Designing a minibinder against a leucine-rich repeat protein

This site asks a small protein to satisfy two kinds of chemistry at once: a strand and adjoining loop that offer backbone hydrogen bonds and hydrophobic side chains, and a broad face where aromatic, polar and charged groups mix. The target is putative leucine-rich repeat-containing protein 28-like isoform X1, from Decapoda. All structures and binding effects described here are computed, and none has been measured.

Target sequence: MMLSDHNTDEQPPGELPEHQVKELLMEVRHQTILHWNYRRLRSLPKQLLEEGSHIRHIYLKRNLLTCLPENLGSLAQLTYCYLHGNLLKALPDSIGDVTCLQVLDVGNNKITSLPHSLAKLTSLRSLVAVYNKITSFPKDLCRLRSLSVLMLSGNNITHLPEAIGGLTGLQGLYIDHNQLKELPRSLATLPMLTRISCCCNSLTHLPAVTFVSRPT

Starting 94-residue binder: MKKPKKEEDKLSLFIERTPENITFFVFTGGKVTLYVQKPGSNELELKESKPITKEQFLKILKENGYLPDEDDPTEMAFADEKNPGVKIVPLSFK

Here is the predicted structure of the unmutated complex.
């Protein structure tokens, strides 16, 4: 009698074949910038998190990632993370533990909400989340004083919080192709803001705002 | 025959701010209209208005790097390798 016909959960979709893991691991050991665009990856190798503390940039454009690992904080020097064109439905809370992160691009995924833990990324300069399924911008993220570029075009956002006036370093706001009926008044108080793009929304009137003077 | 008028009343808005002026580029009703506001003022001064298609308006914004490309939106945001941050280029609808 065979008793080995037990179903197990040992084959999650995120696990890579051993030979691919060895190839990717050699790249991790020899590089500080990982060029993994168009590699048909369904998951990141666990050894990246074990041995990748020196990695500064990861390029993962147009892979097949459906999730990211929970222990991302081990990427202690990561400043640039490019995940455009994957199948992500969410970012793990551990993304907030990648504290050196300066640029995060998660455009063209299936993300429905941004995790509040992103507020821990005090060095974040650029957040690109275009062409997802995001419905709101979390108020907690409005404390990211280093953020200079925020791209949320092509989502399902119906309003932006007035707390967005806390993004004191913001230079460009791109929110085209959403469902906004108005812009927050606090945008006019942002000292560095030079561009707002809000095309193809549900605006019916110009905003009734008075912009503050800008010395530069 | 009876399309909702609210769709035709919608506007597309691009705002560019310099130390001297705030320019509103407003597309609605088959034309782009430029308004200028001085900092500290609530008055919008109409500067020009010209016929343009919505497609042309969006194309000009995209060509000047103000709308993300669906296939490669991030060149502006991962500014980088050559010029840090987003470069602001004066927008013209000639």
């Amino acid at each position: 009698m065979m008793l080995s016909d037990h179903n197990t959960d040992e084959q999650p979709p995120g696990e890579l074949p051993e030979h691919q893991v060895k190839e990717l691991l050699m790249e991790v050991r020899h590089q500080t910038i990982l060029h993994w665009n168009y590699r048909r990856l369904r998951s990141l190798p666990k050894q990246l998190l074990e041995e990748g503390s020196h990695i500064r940039h990861i390029y993962l454009k147009r892979n097949l990632l459906t999730c990211l690992p929970e222990n991302l904080g081990s990427l202690a020097q990561l400043t640039y993370c490019y995940l455009h064109g994957n199948l992500l439905k969410a970012l793990p809370d551990s993304i907030g533990d990648v504290t050196c992160l300066q640029v995060l691009d998660v455009g063209n995924n299936k993300i429905t909400s941004l995790p509040h833990s992103l507020a821990k990324l005090t060095s974040l300069r650029s957040l690109v989340a275009v062409y997802n399924k995001i419905t709101s911008f979390p108020k907690d993220l409005c404390r990211l004083r280093s953020l200079s570029v925020l791209m949320l075009s092509g989502n399902n956002i119906t309003h932006l919080p007035e707390a967005i006036g806390g993004l004191t370093g913001l230079q460009g706001l791109y929110i085209d192709h959403n469902q906004l009926k108005e812009l927050p008044r606090s945008l006019a108080t942002l000292p560095m803001l030079t561009r707002i793009s809000c095309c193809c929304n549900s605006l019916t009137h110009l905003p009734a705002v008075t912009f503050v003077s800008r010395p530069t | 025959m009876k399309k909702p008028k609210k769709e035709e009343d919608k506007l597309s808005l691009f705002i560019e701010r310099t130390p001297e002026n705030i320019t509103f580029f407003v597309f609605t009703g088959g034309k782009v209209t430029l308004y200028v506001q001085k900092p500290g003022s609530n008055e919008l001064e109409l500067k020009e208005s010209k016929p343009i298609t919505k497609e042309q308006f969006l194309k000009i914004l995209k060509e000047n790097g103000y709308l993300p490309d669906e296939d490669d939106p991030t060149e502006m945001a991962f500014a980088d390798e050559k010029n840090p941050g987003v470069k602001i280029v004066p927008l013209s609808f000639k």

The binder's first strand pairs with the target's strand around I196 and C198, while its second helix lies across target Y82, V128 and M151. Each step mutates the parent sequence, meaning the best design so far.

Step 1 introduces L44V and P68Q, and the predicted effect is strongly negative. The variant has no reliable pose. In the parent's loops, L44 only grazes target L206, whereas P68 rests on target V130, M151 and S153. Losing that rigid, nonpolar ring may matter, though the two mutations cannot be separated.

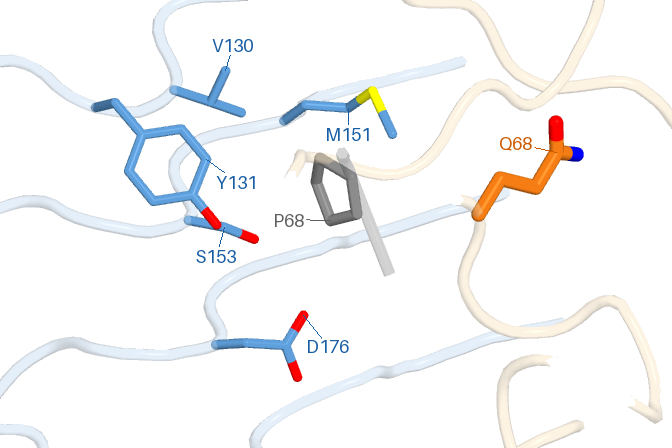
P68Q near target V130, M151 and D176, with the variant overlaid on the parent's pose; the old side chain is gray, the new one orange and target residues blue. The close-ups each come from a single predicted structure, whose polar contacts are dashed; some don't hold up in repeat predictions, and the text doesn't count them.

With I22N and Q37M, step 2 is expected to give a much weaker binder, and the model cannot place it with confidence. On the binder's second and third strands, I22 covered target F211 and Q37 hydrogen-bonded to the backbone of target V209. Asparagine is a poor partner for an aromatic ring, and methionine cannot donate that bond.

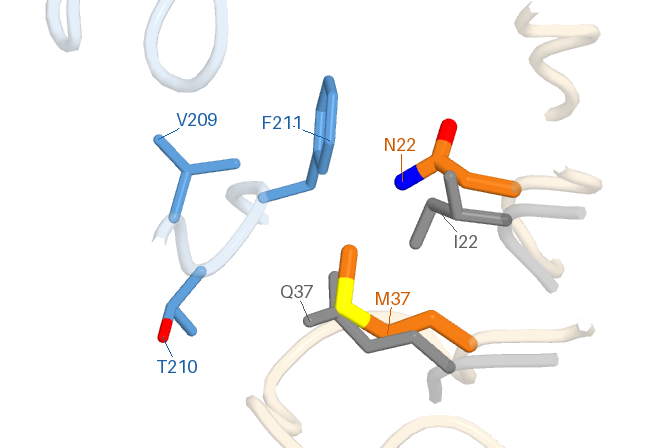
Q37M and I22N beside target V209, T210 and F211, with the variant overlaid on the parent's pose.

In step 3, F57L and I88V are predicted to diminish binding. Position 57, in the first helix, loses steady contact with target C199, while loop residue 88 still meets target R195. The pose shifts and binder L58 leaves target C199 and C200, suggesting that phenylalanine helps seat this helix.

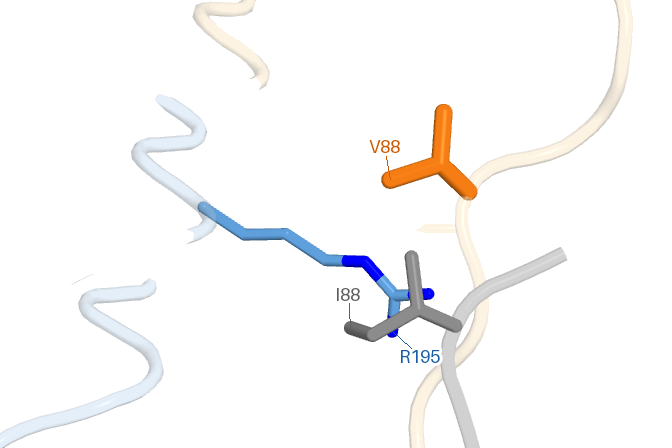
I88V beside target R195, with the parent overlaid on the new pose.

Step 4 pairs R17I with P84A and is predicted to be beneficial. In the first strand, arginine hydrogen-bonded to the backbone of target L190, P191, L193 and V212. Isoleucine gives up those bonds, keeps the backbone pairing with target T194 and adds packing against target L193 and F211. Loop residue A84 only brushes the target, so hydrophobic burial at 17 is the likelier, though unproven, explanation. Both mutations enter the parent sequence.

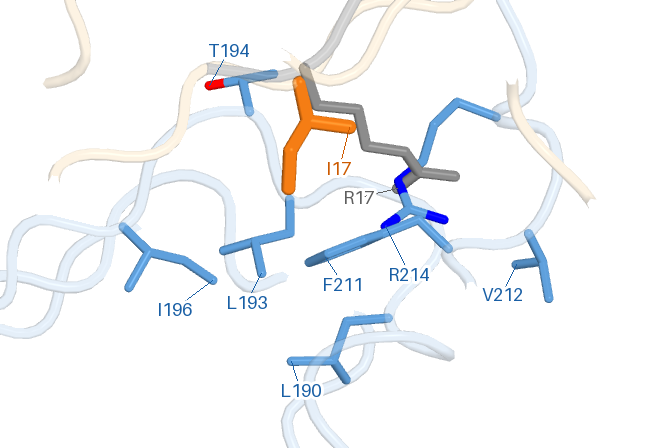
R17I among target L193, T194, F211 and R214.

F57M and Y66F, in step 5, make the design less likely to bind, by the model. Loop residue 66 still lies against target R195, but M57 scarcely reaches target C199, and binder L58 again loses both cysteines. The echo of step 3 points toward position 57, although the missing tyrosine hydroxyl could contribute.

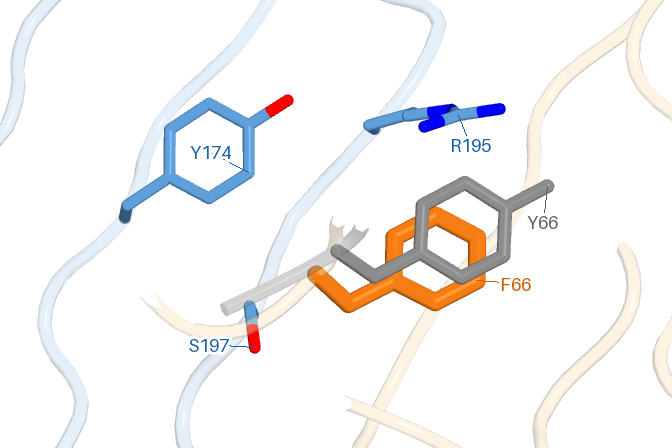
Y66F near target Y174, R195 and S197.

Step 6 tries L11A and I22M, which are predicted to be highly deleterious. No dependable pose emerges. L11, just before the first strand, spanned target L203 through L206, a surface alanine is too small to cover. Flexible methionine may also fit target F211 less snugly than isoleucine.

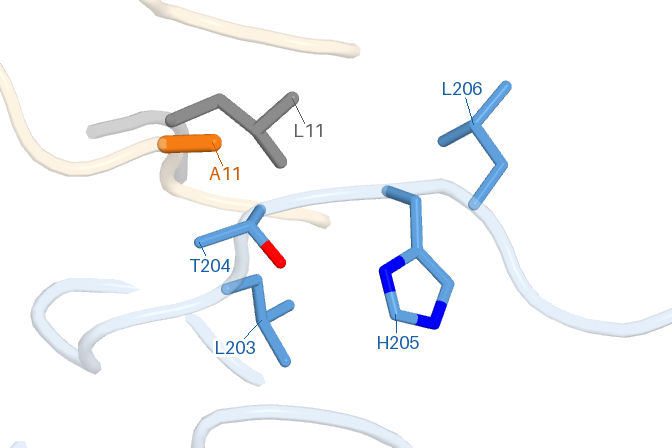
L11A beside target L203, T204, H205 and L206.

For S12P and I15V in step 7, the predicted effect is sharply negative, and the binder's placement becomes uncertain. S12 hydrogen-bonded to the backbone of target C200, and I15 packed against target I196 and F211. Proline probably distorts the pairing strand, while valine offers less hydrophobic surface.

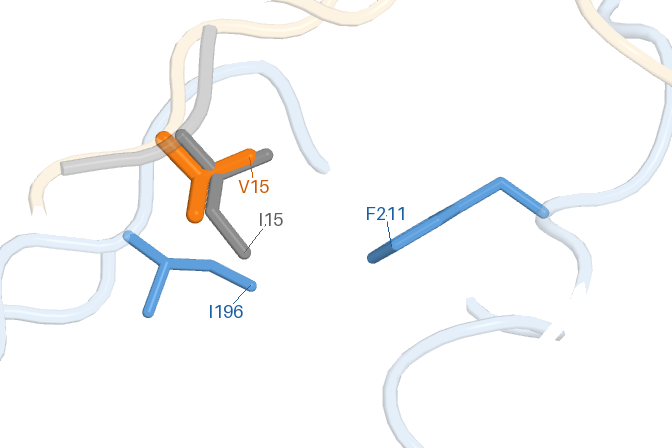
I15V next to target I196 and F211.

Step 8, Y66R with D80Q, is expected to yield a stronger binder. In the second helix, D80 had no lasting target contact. The longer, neutral glutamine reaches target V149, Q171 and G172 and hydrogen-bonds to target Y174 and T194. Binder E81 also gains a salt bridge with target R125. R66 puts a positive charge beside target R195, so the gain plausibly comes from Q80, although neither mutation is tested alone. Both are carried forward.

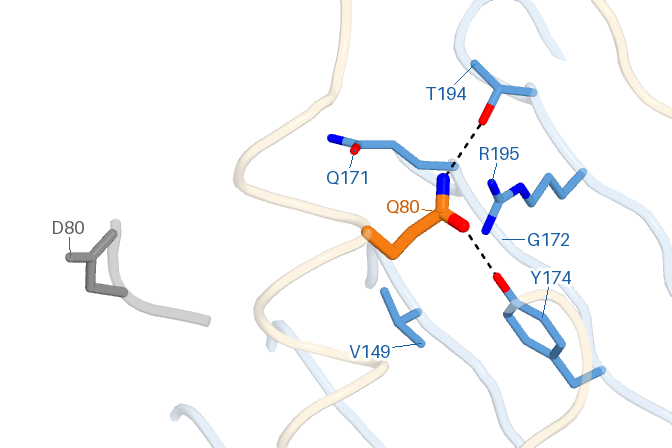
D80Q near target V149, Q171, Y174 and T194, with the parent overlaid on the new pose.

S12N and T74S are predicted to be neutral in step 9, leaving the parent unchanged. Asparagine preserves the hydrogen bond to target C200. In the second helix, serine still touches target Y82 and bonds to target D105, suggesting that the hydroxyl matters more than threonine's methyl group.

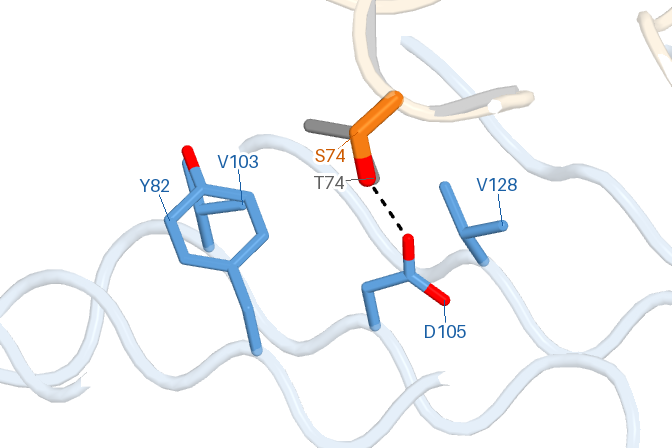
T74S near target Y82, V103, D105 and V128.

Step 10 combines S12K with P39Y and is predicted to diminish binding greatly. Lysine touches target C199 and C200 but lacks the hydrogen bond that serine and asparagine make. Loop residue 39, formerly against target S213 alone, now spreads over target F211 through R214. The lost bond or a looser loop could be responsible, but the contacts do not clearly explain so large a drop.

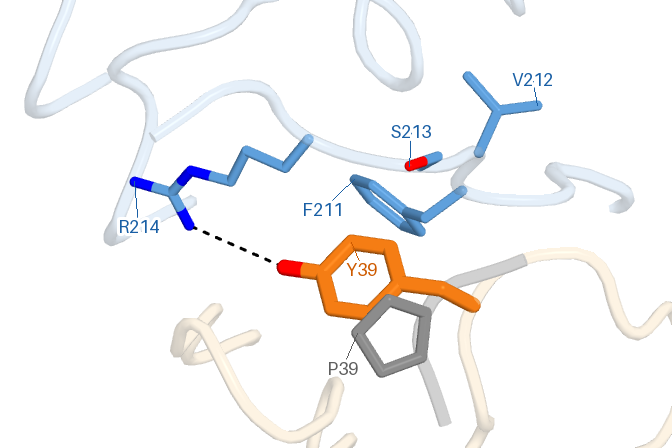
P39Y alongside target F211, V212, S213 and R214.

The predicted effect of L13M and E81S in step 11 is negligible, and the parent stays. Methionine keeps the strand pairing and the contact with target P207, trading target L203 for C198. Serine forfeits the salt bridge to target R125 and the hydrogen bond to target S148, so these appear dispensable, unless M13 compensates.

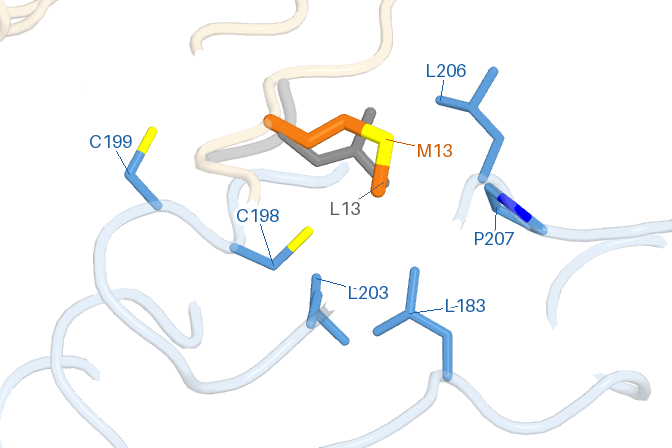
L13M among target C198, L203 and P207.

Step 12 brings L11I and I22V, with little predicted change, so neither is adopted. I11 retains its backbone bond to target L203 and most of leucine's packing, and V22 still meets target F211. Branched hydrophobic side chains seem to suit both positions.

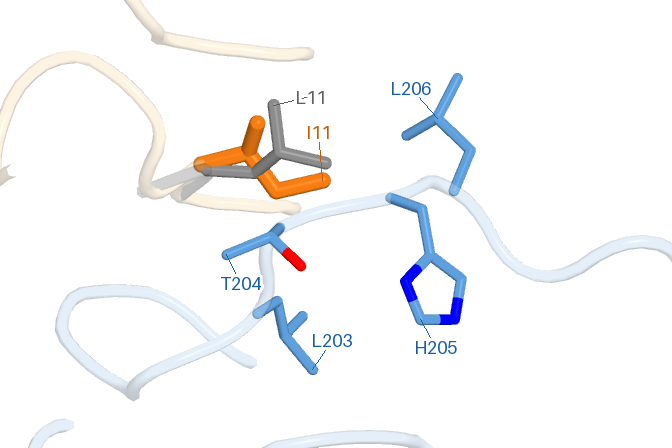
L11I beside target L203, H205 and L206.

After L11E and F78G in step 13, the design is far less likely to bind, by the model. It finds no convincing pose. Glutamate brings charge to a position that lay against target L203 and L206. Glycine removes the ring that met target Y80 and V103 and may destabilize the second helix. Either could suffice.

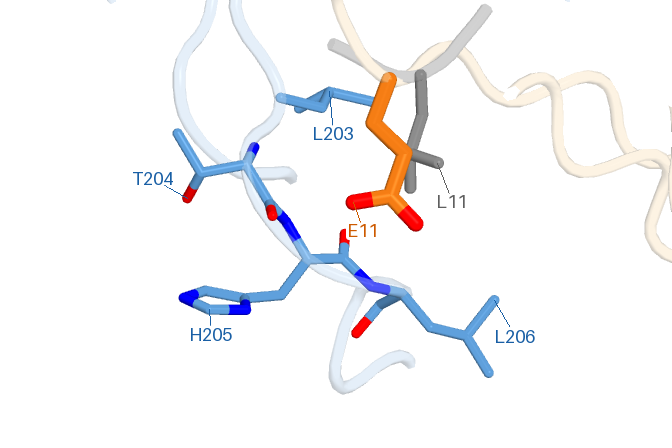
L11E near target L203, T204, H205 and L206.

Step 14 makes D71E and T74S, a pair predicted to be neutral and not retained. Loop residue 71 keeps its salt bridge to target R62 while losing a backbone hydrogen bond to target K61. S74 again preserves threonine's contacts with target Y82 and D105.

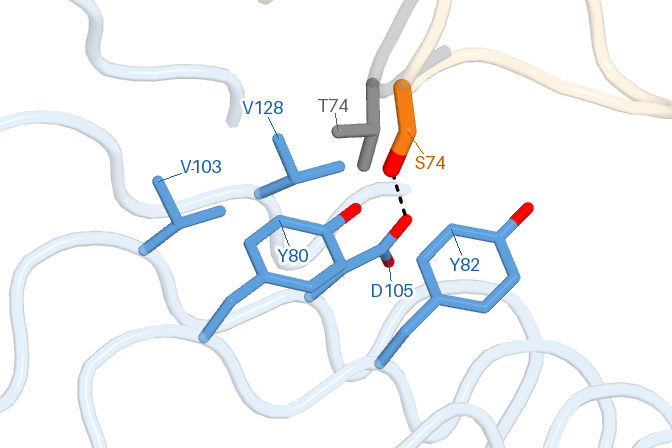
T74S with target Y80, Y82 and D105 nearby.

In step 15, N42G and I88P are predicted to boost binding, and both join the parent sequence. These loop positions only skim the target before and after, 42 near target T210 and 88 near target R195. Binder F78 regains contact with target Y82, but the contacts explain little. Glycine may ease a turn and proline may stiffen a loop.

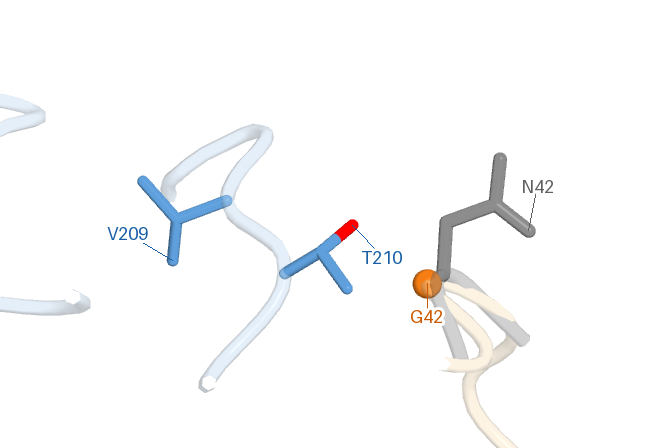
N42G near target V209 and T210.

The best design overall carries R17I, N42G, Y66R, D80Q, P84A and I88P. It has a confidently modelled interface and is expected to be a much stronger binder than the starting design.

Final sequence: MKKPKKEEDKLSLFIEITPENITFFVFTGGKVTLYVQKPGSGELELKESKPITKEQFLKILKENGRLPDEDDPTEMAFAQEKNAGVKPVPLSFK

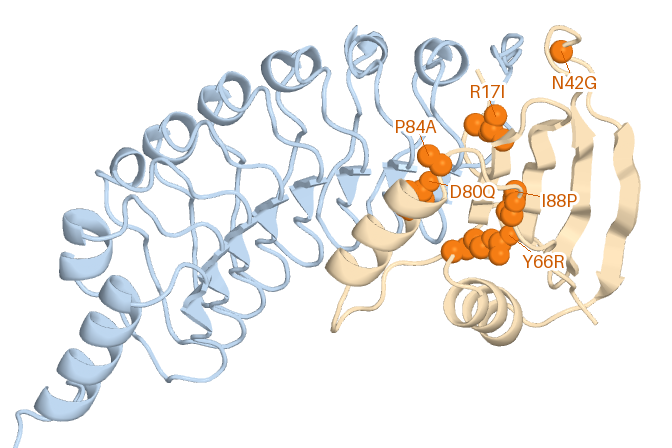
The final complex, with the target pale blue, the binder pale orange and side chains that differ from the start shown as orange spheres.

The predictions favor a binder whose strand pairs with target T194, I196 and C198, with hydrophobic side chains at binder positions 11, 13, 15, 17 and 22 covering target L193, I196, L203, L206, P207 and F211. They also favor serine or asparagine at binder position 12 for target C200, a hydroxyl at 74 for target D105, and glutamine at 80 for target Y174 and T194. Binder Q37, F57, P68 and F78 are worth keeping, although every mutation was tested in a pair. Avoid proline within the pairing strand, alanine or negative charge at 11, and long side chains at 12, and do not assume that extra contacts improve predicted binding.